# A helical minibinder on a DivIVA domain, one change at a time

## The starting design and the surface it covers

The target is a DivIVA domain-containing protein from *Nocardia cyriacigeorgica*, and the binder is a 63-residue helical minibinder. The structures are modelled, and every change in binding described here is a computational model's forecast, not an observation.

Target sequence: MLAPADVHRMRFTPAPLEQRGYHVEEVDAFLDLVAATLAHDGPGSLTVDDVRAVRFTVARLGVRGYQRDEVDAFLDLVVTALQQPVGLR

Starting binder sequence: SLEEEIEKLKKEIIKEAKRKGVSARRYLTIMRIMEMVMKFPSKEVRIEALKKLLRRLESLPPQ

Computed backbone of the complex, before any changes:
């Protein structure tokens, strides 16, 4: 099962400066909530709908963001994990 | 078998990442996600997750 440690070990590739990736701090903050949810901590009670609805600001031109496809692929995994029965997470 | 499908999908993901020309750094991220997929206990869940990963790679512009 996906564990809080797995979330903390994720390293997304910076997008090239000519591409606008996802805002780094917004992604990192959301992933803190994901890790807390997987650990069953109080402030991190994300639902499948919350993860599907999240929208990150794209970084300004010339500011490094995360590769959007990598973040999106990881969020698919988070949705899958949240869809599992709580005892199987 | 489900085991055979899982191995086929893993090979397809590796092949597609190479075909797109992703950097070594991005390849490591893809492999990390795949490793995490393998932690799900249900083989059908693993297959569905691997298919989603493959579809995202297929949609990626050539690198």
């Amino acid at each position: 099962m996906l564990a809080p440690a797995d979330v903390h070990r994720m390293r997304f590739t910076p997008a090239p400066l000519e591409q606008r990736g996802y805002h780094v701090e917004e992604v990192d903050a959301f992933l803190d909530l994901v890790a807390a949810t997987l650990a069953h901590d109080g402030p991190g009670s994300l639902t499948v709908d919350d993860v599907r609805a999240v929208r990150f600001t794209v970084a300004r031109l010339g500011v490094r963001g995360y590769q959007r496809d990598e973040v999106d692929a990881f969020l698919d995994l988070v949705v899958t994990a949240l869809q599992q029965p709580v005892g199987l997470r | 078998s489900l085991e055979e499908e899982i191995e086929k999908l893993k090979k397809e993901i590796i092949k597609e990442a190479k075909r797109k020309g992703v950097s070594a750094r991005r390849y490591l991220t893809i492999m990390r996600i795949m490793e995490m997929v393998m932690k799900f206990p249900s083989k059908e869940v693993r297959i569905e997750a691997l298919k989603k990963l493959l579809r995202r790679l297929e949609s990626l512009p050539p690198q």

Most of the binder's contacts come from helix 2. Near its beginning, binder Arg25 hydrogen-bonds to the backbone of target Arg11, while Arg26 forms salt bridges with target Asp69 and Glu70. Further along, Ile33 and Met36 pack on a greasy strip that includes target Met10, Phe74 and Leu77. At the far end, Lys39 pairs with target Asp6, and Phe40, in the loop after the helix, covers target Met1, Thr80, Ala81 and Gln84. Helix 3 adds Arg56, which forms salt bridges with target Asp72 and Asp76. Binder Arg32 sits close to target Arg9, a like charge.

Each design below changes the best design so far, called the template.

## The two ends of helix 2, and arginine 56

The first design changes arginine 25 to lysine and phenylalanine 40 to glutamine. In the template, Arg25 bonds to the backbone of target Arg11 and packs on Arg11 and Thr13, and Phe40 packs on target Met1, Thr80, Ala81 and Gln84. Computed binding goes down by a large margin, and the template stays. The model no longer places the binder confidently, so there are no new contacts to interpret. Glutamine is a polar replacement for a greasy aromatic ring, which may contribute, but the two changes cannot be separated.

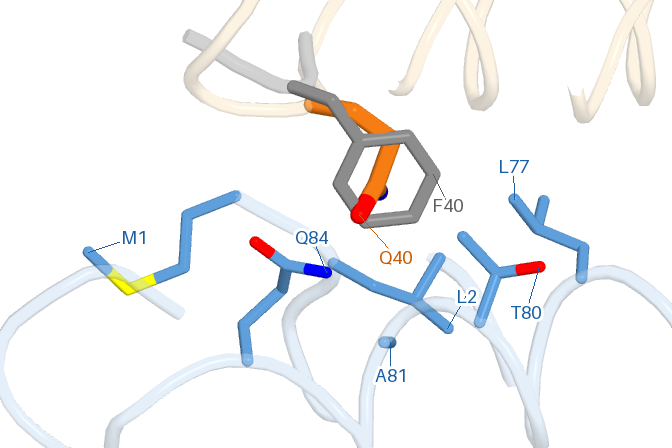
Close-up of phenylalanine 40 to glutamine near target Met1, Leu77, Thr80, Ala81 and Gln84, with the old side chain gray, the new one orange and the target's residues blue. Dashes in these pictures mark polar contacts in a single prediction; a bond that most other predictions lack is treated as absent in the text.

The next design pairs methionine 36 to leucine with arginine 56 to histidine. Met36 packs on target Leu2, Asp6, Met10, Phe74 and Leu77; Arg56 packs on target Asp72 and Ala73 and forms salt bridges with Asp72 and Asp76. This version is less likely to bind, by the model, and is set aside. Leu36 loses Met10 but keeps its other partners. His56 still packs on Asp72 and Ala73, with a hydrogen bond to Asp76 in place of the salt bridges. Histidine carries a positive charge less dependably than arginine, a plausible part of the loss beside two acidic residues.

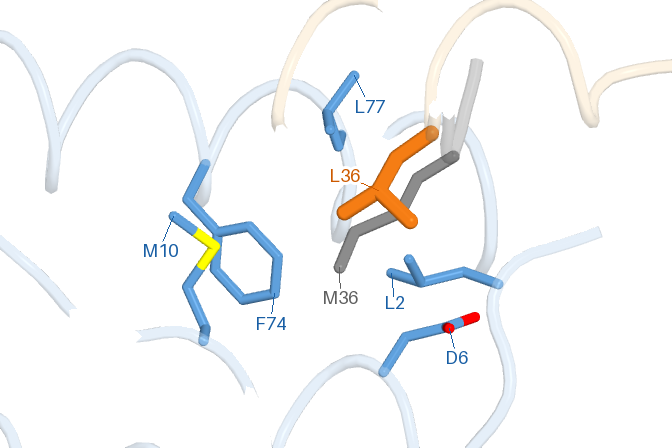
Close-up of methionine 36 to leucine beside target Leu2, Asp6, Met10, Phe74 and Leu77.

Now arginine 25 becomes glutamine and phenylalanine 40 becomes tryptophan, at the same two contact sites as in the first design. The result is a large predicted loss, and the template is unchanged. Gln25 keeps only the packing on target Thr13. Trp40 still packs on Met1, Thr80 and Ala81 and adds Leu77, but loses Gln84, while binder Lys39 and Pro41 stop packing on Met1. Tryptophan's larger ring may crowd its neighbours, though glutamine 25 could equally be responsible.

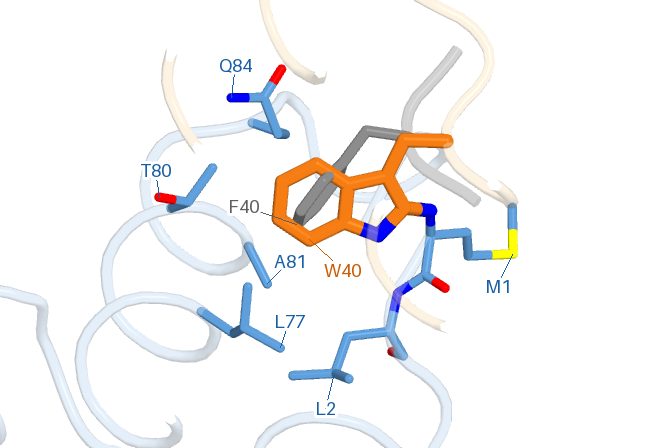
Close-up of phenylalanine 40 to tryptophan near target Met1, Leu77, Thr80, Ala81 and Gln84.

## The middle of helix 2, facing arginine 9

Here arginine 32 becomes phenylalanine and leucine 60 becomes asparagine. Arg32 makes no favourable contact and lies close to target Arg9; Leu60, in the loop after helix 3, packs on target Asp69. Computed binding goes up, and this design becomes the new template. Phe32 packs on target Asp6, Arg9 and Met10, and Asn60 adds a hydrogen bond to Asp69. Met36 gives up Met10 and Phe74. Removing a like-charge clash probably helps, but the share owed to Asn60 is unknown.

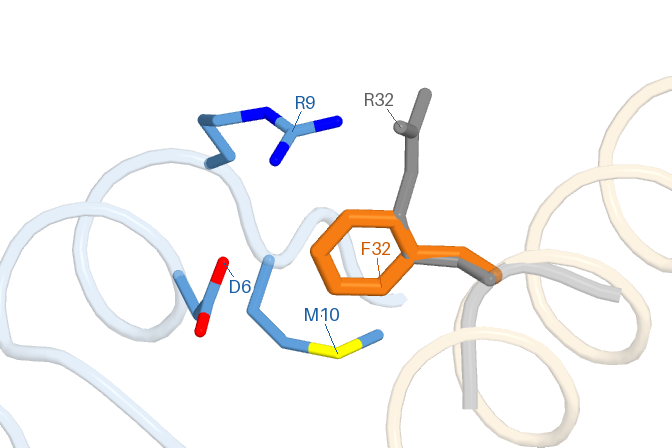
Close-up of arginine 32 to phenylalanine beside target Asp6, Arg9 and Met10.

The following design makes two changes to that template: arginine 25 to glutamine and phenylalanine 32 to asparagine. Arg25 now only grazes target Arg11, Phe12 and Thr13, while Phe32 has the packing just described. By the model, binding becomes far less likely, so the template holds. Gln25 makes similarly slight contacts, and Asn32 has no steady partner on the target. Met36 regains Met10 and Phe74, and Lys39 ends up near the like-charged Arg9. A small polar side chain cannot replace the ring's broad packing, which likely accounts for some of the drop.

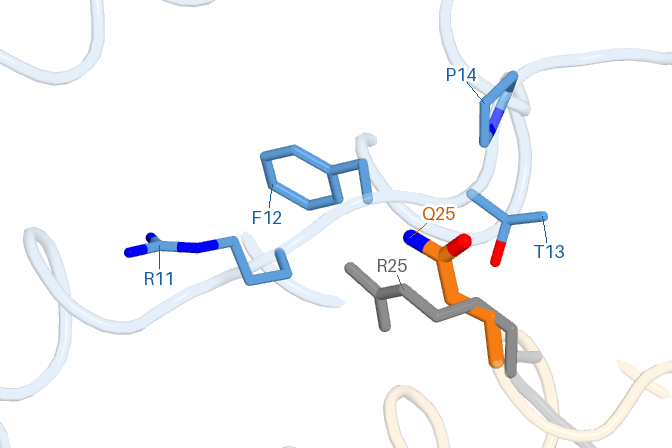
Close-up of arginine 25 to glutamine near target Arg11, Phe12, Thr13 and Pro14.

## Lysine 39 and the loop that follows

A single change comes next: lysine 39 to glutamine. Lys39 bonds to the backbone of target Met1 through both its own backbone and its side chain, packs on Met1, and forms a salt bridge with target Asp6. The model predicts a loss, and Lys39 is retained. Gln39 keeps only the backbone-to-backbone bond, although Phe40 picks up packing on Leu77. Since nothing else changes, the loss belongs to this position, and the missing positive charge opposite Asp6 is the likely reason.

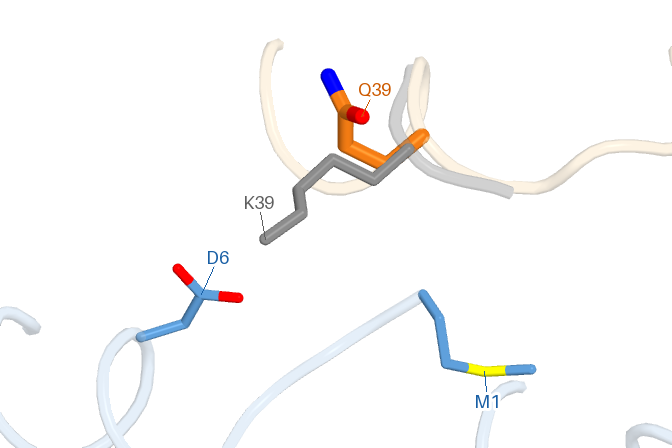
Close-up of lysine 39 to glutamine beside target Met1 and Asp6.

Phenylalanine 40 to glutamate is then combined with leucine 57 to valine. Phe40 has its usual packing on Met1, Thr80, Ala81 and Gln84, whereas Leu57, on helix 3, only just reaches target Asp69. Predicted binding falls steeply, and the template is kept. No trustworthy placement remains from which to read contacts. Putting a negative charge where a greasy ring was packed is a reasonable suspect, with the valine change as a lesser unknown.

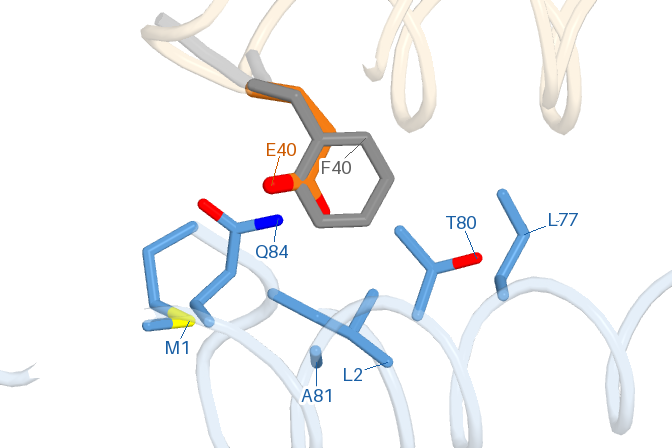
Close-up of phenylalanine 40 to glutamate near target Met1, Leu77, Thr80, Ala81 and Gln84.

Another design carries lysine 39 to proline and phenylalanine 40 to tyrosine. These neighbours supply the Met1 and Asp6 contacts on one side and the Met1, Thr80, Ala81 and Gln84 packing on the other. A large predicted loss follows; neither change is adopted. Again the pose is too uncertain to give contacts. Proline brings no charge for Asp6 and tends to disturb helices, so it may matter more than tyrosine's added hydroxyl, but this pair cannot settle that.

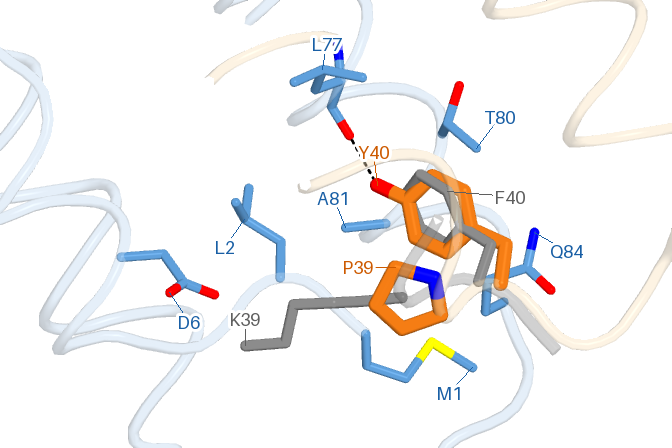
Close-up of lysine 39 to proline and phenylalanine 40 to tyrosine near target Met1, Asp6, Thr80, Ala81 and Gln84.

Next come arginine 25 to tyrosine and proline 41 to valine. Both old residues make only slight contacts: Arg25 with target Arg11, Phe12 and Thr13, and Pro41 with Met1 and Leu88. Even so, the computed binding drops far below the template's, which carries on as before. The model finds no reliable pose, and the slight starting contacts do not explain so large a fall.

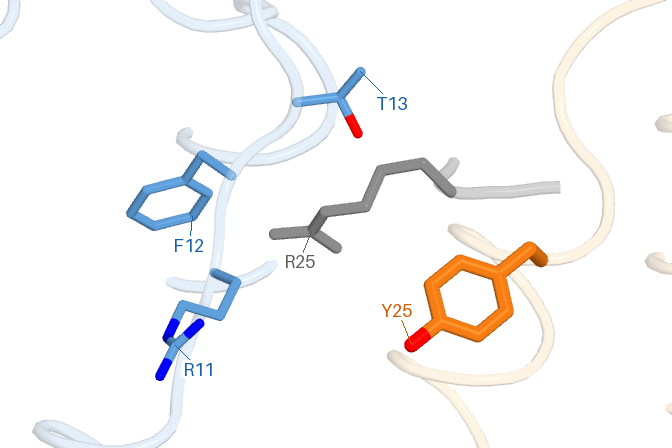
Close-up of arginine 25 to tyrosine, laid onto the earlier design's pose, near target Arg11, Phe12 and Thr13.

## The charged and greasy faces of helix 2

In this design, arginine 26 becomes leucine and methionine 36 becomes arginine. Arg26 packs on target Thr13 and forms salt bridges with Asp69 and Glu70; Met36 packs on Leu2, Asp6 and Leu77. The model rates it far less likely to bind, and the template remains. No dependable contacts survive. The pair removes a positive charge facing acids and puts one among greasy residues, and either could plausibly hurt.

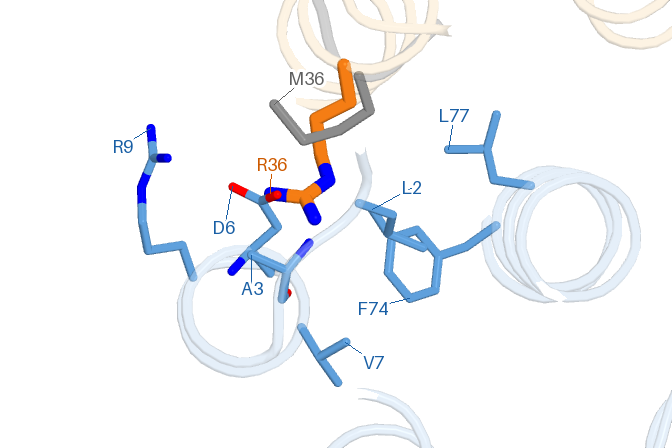
Close-up of methionine 36 to arginine, laid onto the earlier design's pose, near target Leu2, Asp6, Arg9, Phe74 and Leu77.

Arginine 26 to glutamine is tried alongside phenylalanine 32 to methionine. The old residues are the Asp69 and Glu70 salt-bridge partner and the ring packed on Asp6, Arg9 and Met10. There is a predicted loss, and both old residues stay. Gln26 packs on target Thr13 and Gln67 and hydrogen-bonds to Gln67, but no longer pairs with the acids. Met32 keeps only Met10, while Met36 gains Arg9, Met10 and Phe74. The lost charge pairing is one likely cause, and the reduced packing at 32 may be another.

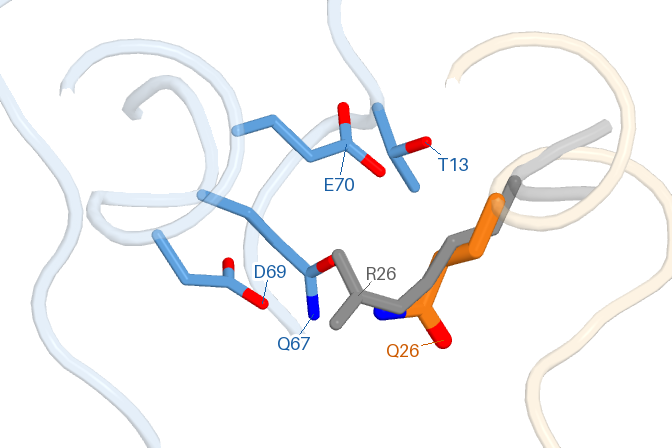
Close-up of arginine 26 to glutamine beside target Thr13, Gln67, Asp69 and Glu70.

Isoleucine 33 to leucine is made alone. Ile33 packs on target Met10 and Leu77. This version is more likely to bind, by the model, and becomes the template. Leu33 packs on Met10 and Phe74, and Lys39 adds packing on Asp6. Yet Lys39 loses its side-chain bond to the Met1 backbone, and Phe40 loses Gln84. The two side chains are equally greasy and equal in size, so a better fit of shape is only a guess; the mixed contacts do not explain the gain.

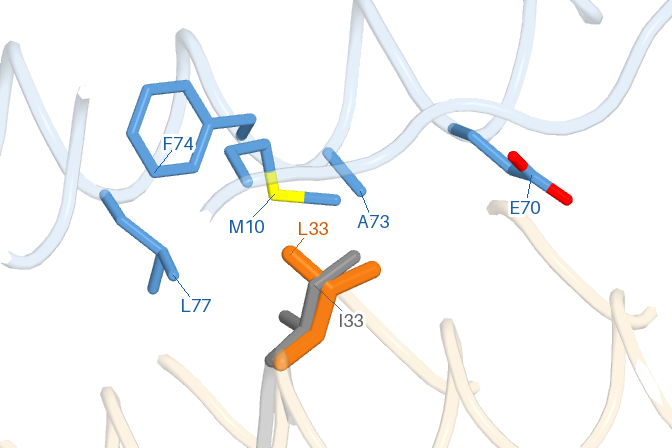
Close-up of isoleucine 33 to leucine beside target Met10, Ala73, Phe74 and Leu77.

## Both ends of helix 2 again

The new template now receives arginine 25 to glutamate and valine 37 to alanine. Arg25 bonds to the backbone of target Phe12 and packs on Thr13 and Pro14; Val37 just touches Leu77. Computed binding rises, and both changes are carried forward. Glu25 packs only on Thr13, and Ala37 touches Leu77 as lightly as before. Elsewhere, Arg26 gains Gln67, Leu33 gains Ala73 and Phe40 regains Gln84. A negative charge may suit the neighbourhood of target Arg11 better than a positive one, but no direct contact shows this, and alanine 37 may share the credit.

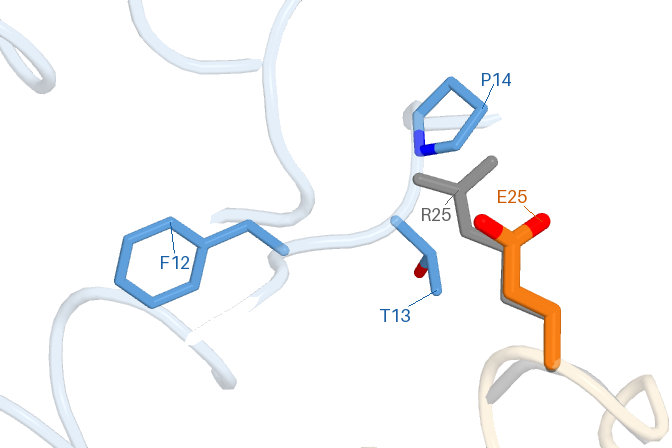
Close-up of arginine 25 to glutamate near target Phe12, Thr13 and Pro14.

Arginine 26 to alanine joins lysine 39 to histidine in the next design. Arg26 packs on Gln67 and pairs with Asp69 and Glu70; Lys39 holds Met1 and pairs with Asp6. The predicted loss is large, and the template stands. Ala26 merely grazes Thr13 and Glu70, and His39 retains only its backbone bond to Met1. Leu33 also loses Ala73. Salt bridges vanish at both positions, a likely joint cause.

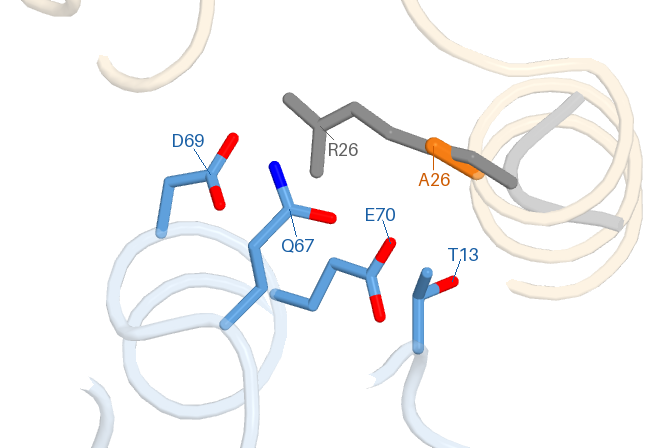
Close-up of arginine 26 to alanine near target Thr13, Gln67, Asp69 and Glu70.

Lysine 39 to phenylalanine and proline 41 to isoleucine follow. Lys39 has the same Met1 and Asp6 contacts, and Pro41 lightly touches Met1. By the model, binding is much less likely, and neither change is kept. The interface cannot be placed with confidence. Phenylalanine has no charge to offer Asp6, which fits the drop, though isoleucine 41 is not ruled out.

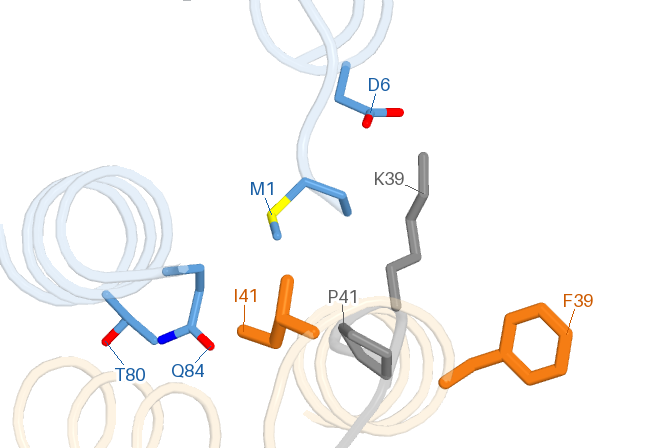
Close-up of lysine 39 to phenylalanine and proline 41 to isoleucine, laid onto the earlier design's pose, near target Met1, Asp6, Thr80 and Gln84.

## Phenylalanine 32 and the helix 3 contacts

One design turns phenylalanine 32 and arginine 56 both into leucine. Phe32 packs on Asp6, Arg9 and Met10, and Arg56 pairs with Asp72 and Asp76. Predicted binding drops sharply, leaving the template in place. Leu32 packs on Arg11 instead, and Leu56 packs on Asp69 and Ala73 without any salt bridge. Binder Glu35 gains a salt bridge with Arg9, but Lys39 moves close to that same like charge. A greasy side chain facing acids is a likely weakness, compounded by the lost ring.

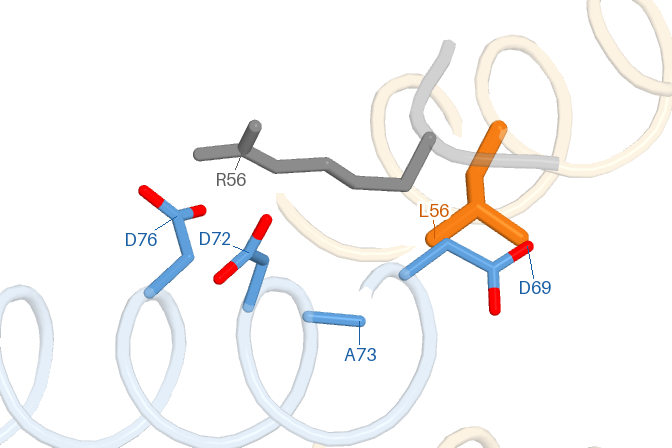
Close-up of arginine 56 to leucine beside target Asp69, Asp72, Ala73 and Asp76.

Phenylalanine 32 to glutamine isolates that position. The ring's partners are again Asp6, Arg9 and Met10. The model predicts a loss, and phenylalanine stays. Gln32 hydrogen-bonds to the backbone of target Arg9 and Arg11 and packs on Met10, where Met36 now packs too, while Lys39 comes near Arg9. The new hydrogen bonds apparently do not make up for the ring's lost packing.

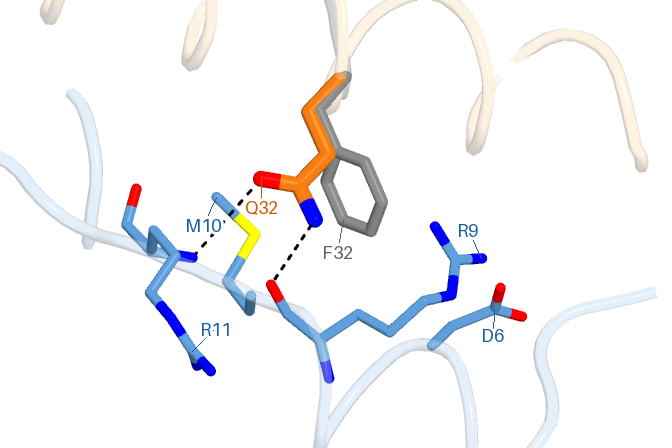
Close-up of phenylalanine 32 to glutamine near target Asp6, Arg9, Met10 and Arg11.

The next pair is alanine 49 to tyrosine and arginine 56 to alanine, both on helix 3. Ala49 hardly touches Leu77; Arg56 has its packing and salt bridges with the acids. Computed binding falls a long way, and the template is unchanged. The pose is lost, so nothing can be read directly. Alanine cannot pair with Asp72 and Asp76, and the bulk of tyrosine could also be at fault.

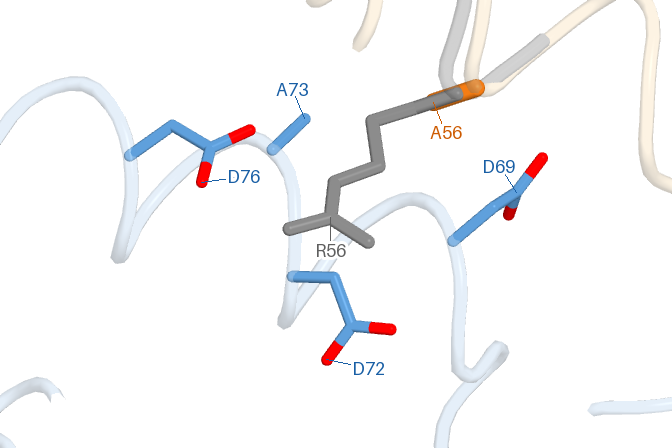
Close-up of arginine 56 to alanine, laid onto the earlier design's pose, near target Asp69, Asp72, Ala73 and Asp76.

## The finished interface

The template at this point is the best design overall. It differs from the start by glutamate 25, phenylalanine 32, leucine 33, alanine 37 and asparagine 60, and it is predicted to be far more likely to bind than the starting design.

Final binder sequence: SLEEEIEKLKKEIIKEAKRKGVSAERYLTIMFLMEMAMKFPSKEVRIEALKKLLRRLESNPPQ

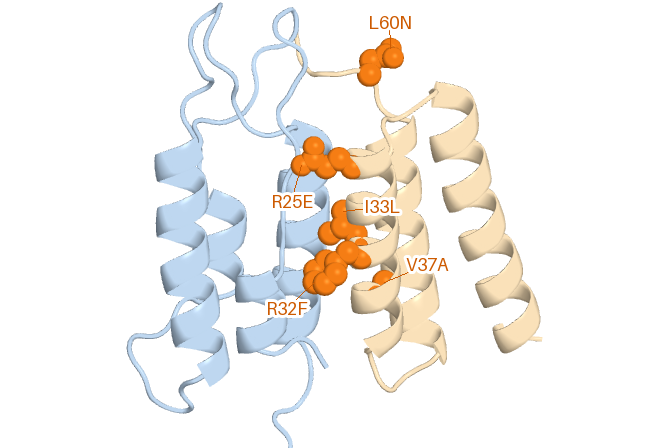
The whole final complex, with the target pale blue, the binder pale orange and the side chains that differ from the start shown as orange spheres.

## What this target wants from a binder

The predictions favor positive side chains opposite the target's acids. Lysine 39, facing Asp6, has the clearest support, because glutamine alone lowers predicted binding there. Arginine 26, facing Asp69 and Glu70, and arginine 56, facing Asp72 and Asp76, fit the same pattern, but their replacements were always tested with another change.

Position 32 favors a broad aromatic ring over Asp6, Arg9 and Met10. Glutamine alone does worse; asparagine, methionine and leucine also do worse, in company. A positive charge beside Arg9 is best avoided. Position 33 wants a greasy side chain, with leucine predicted better than isoleucine. Methionine 36 and phenylalanine 40 are best left as they are: every replacement tried came with a predicted loss, though never in isolation.

Position 25 is less settled. Glutamate is part of a predicted gain, while lysine, glutamine and tyrosine appear only in designs that fare much worse, always with a second change. Asparagine 60 and alanine 37 likewise arrived with partners, so their own value remains open.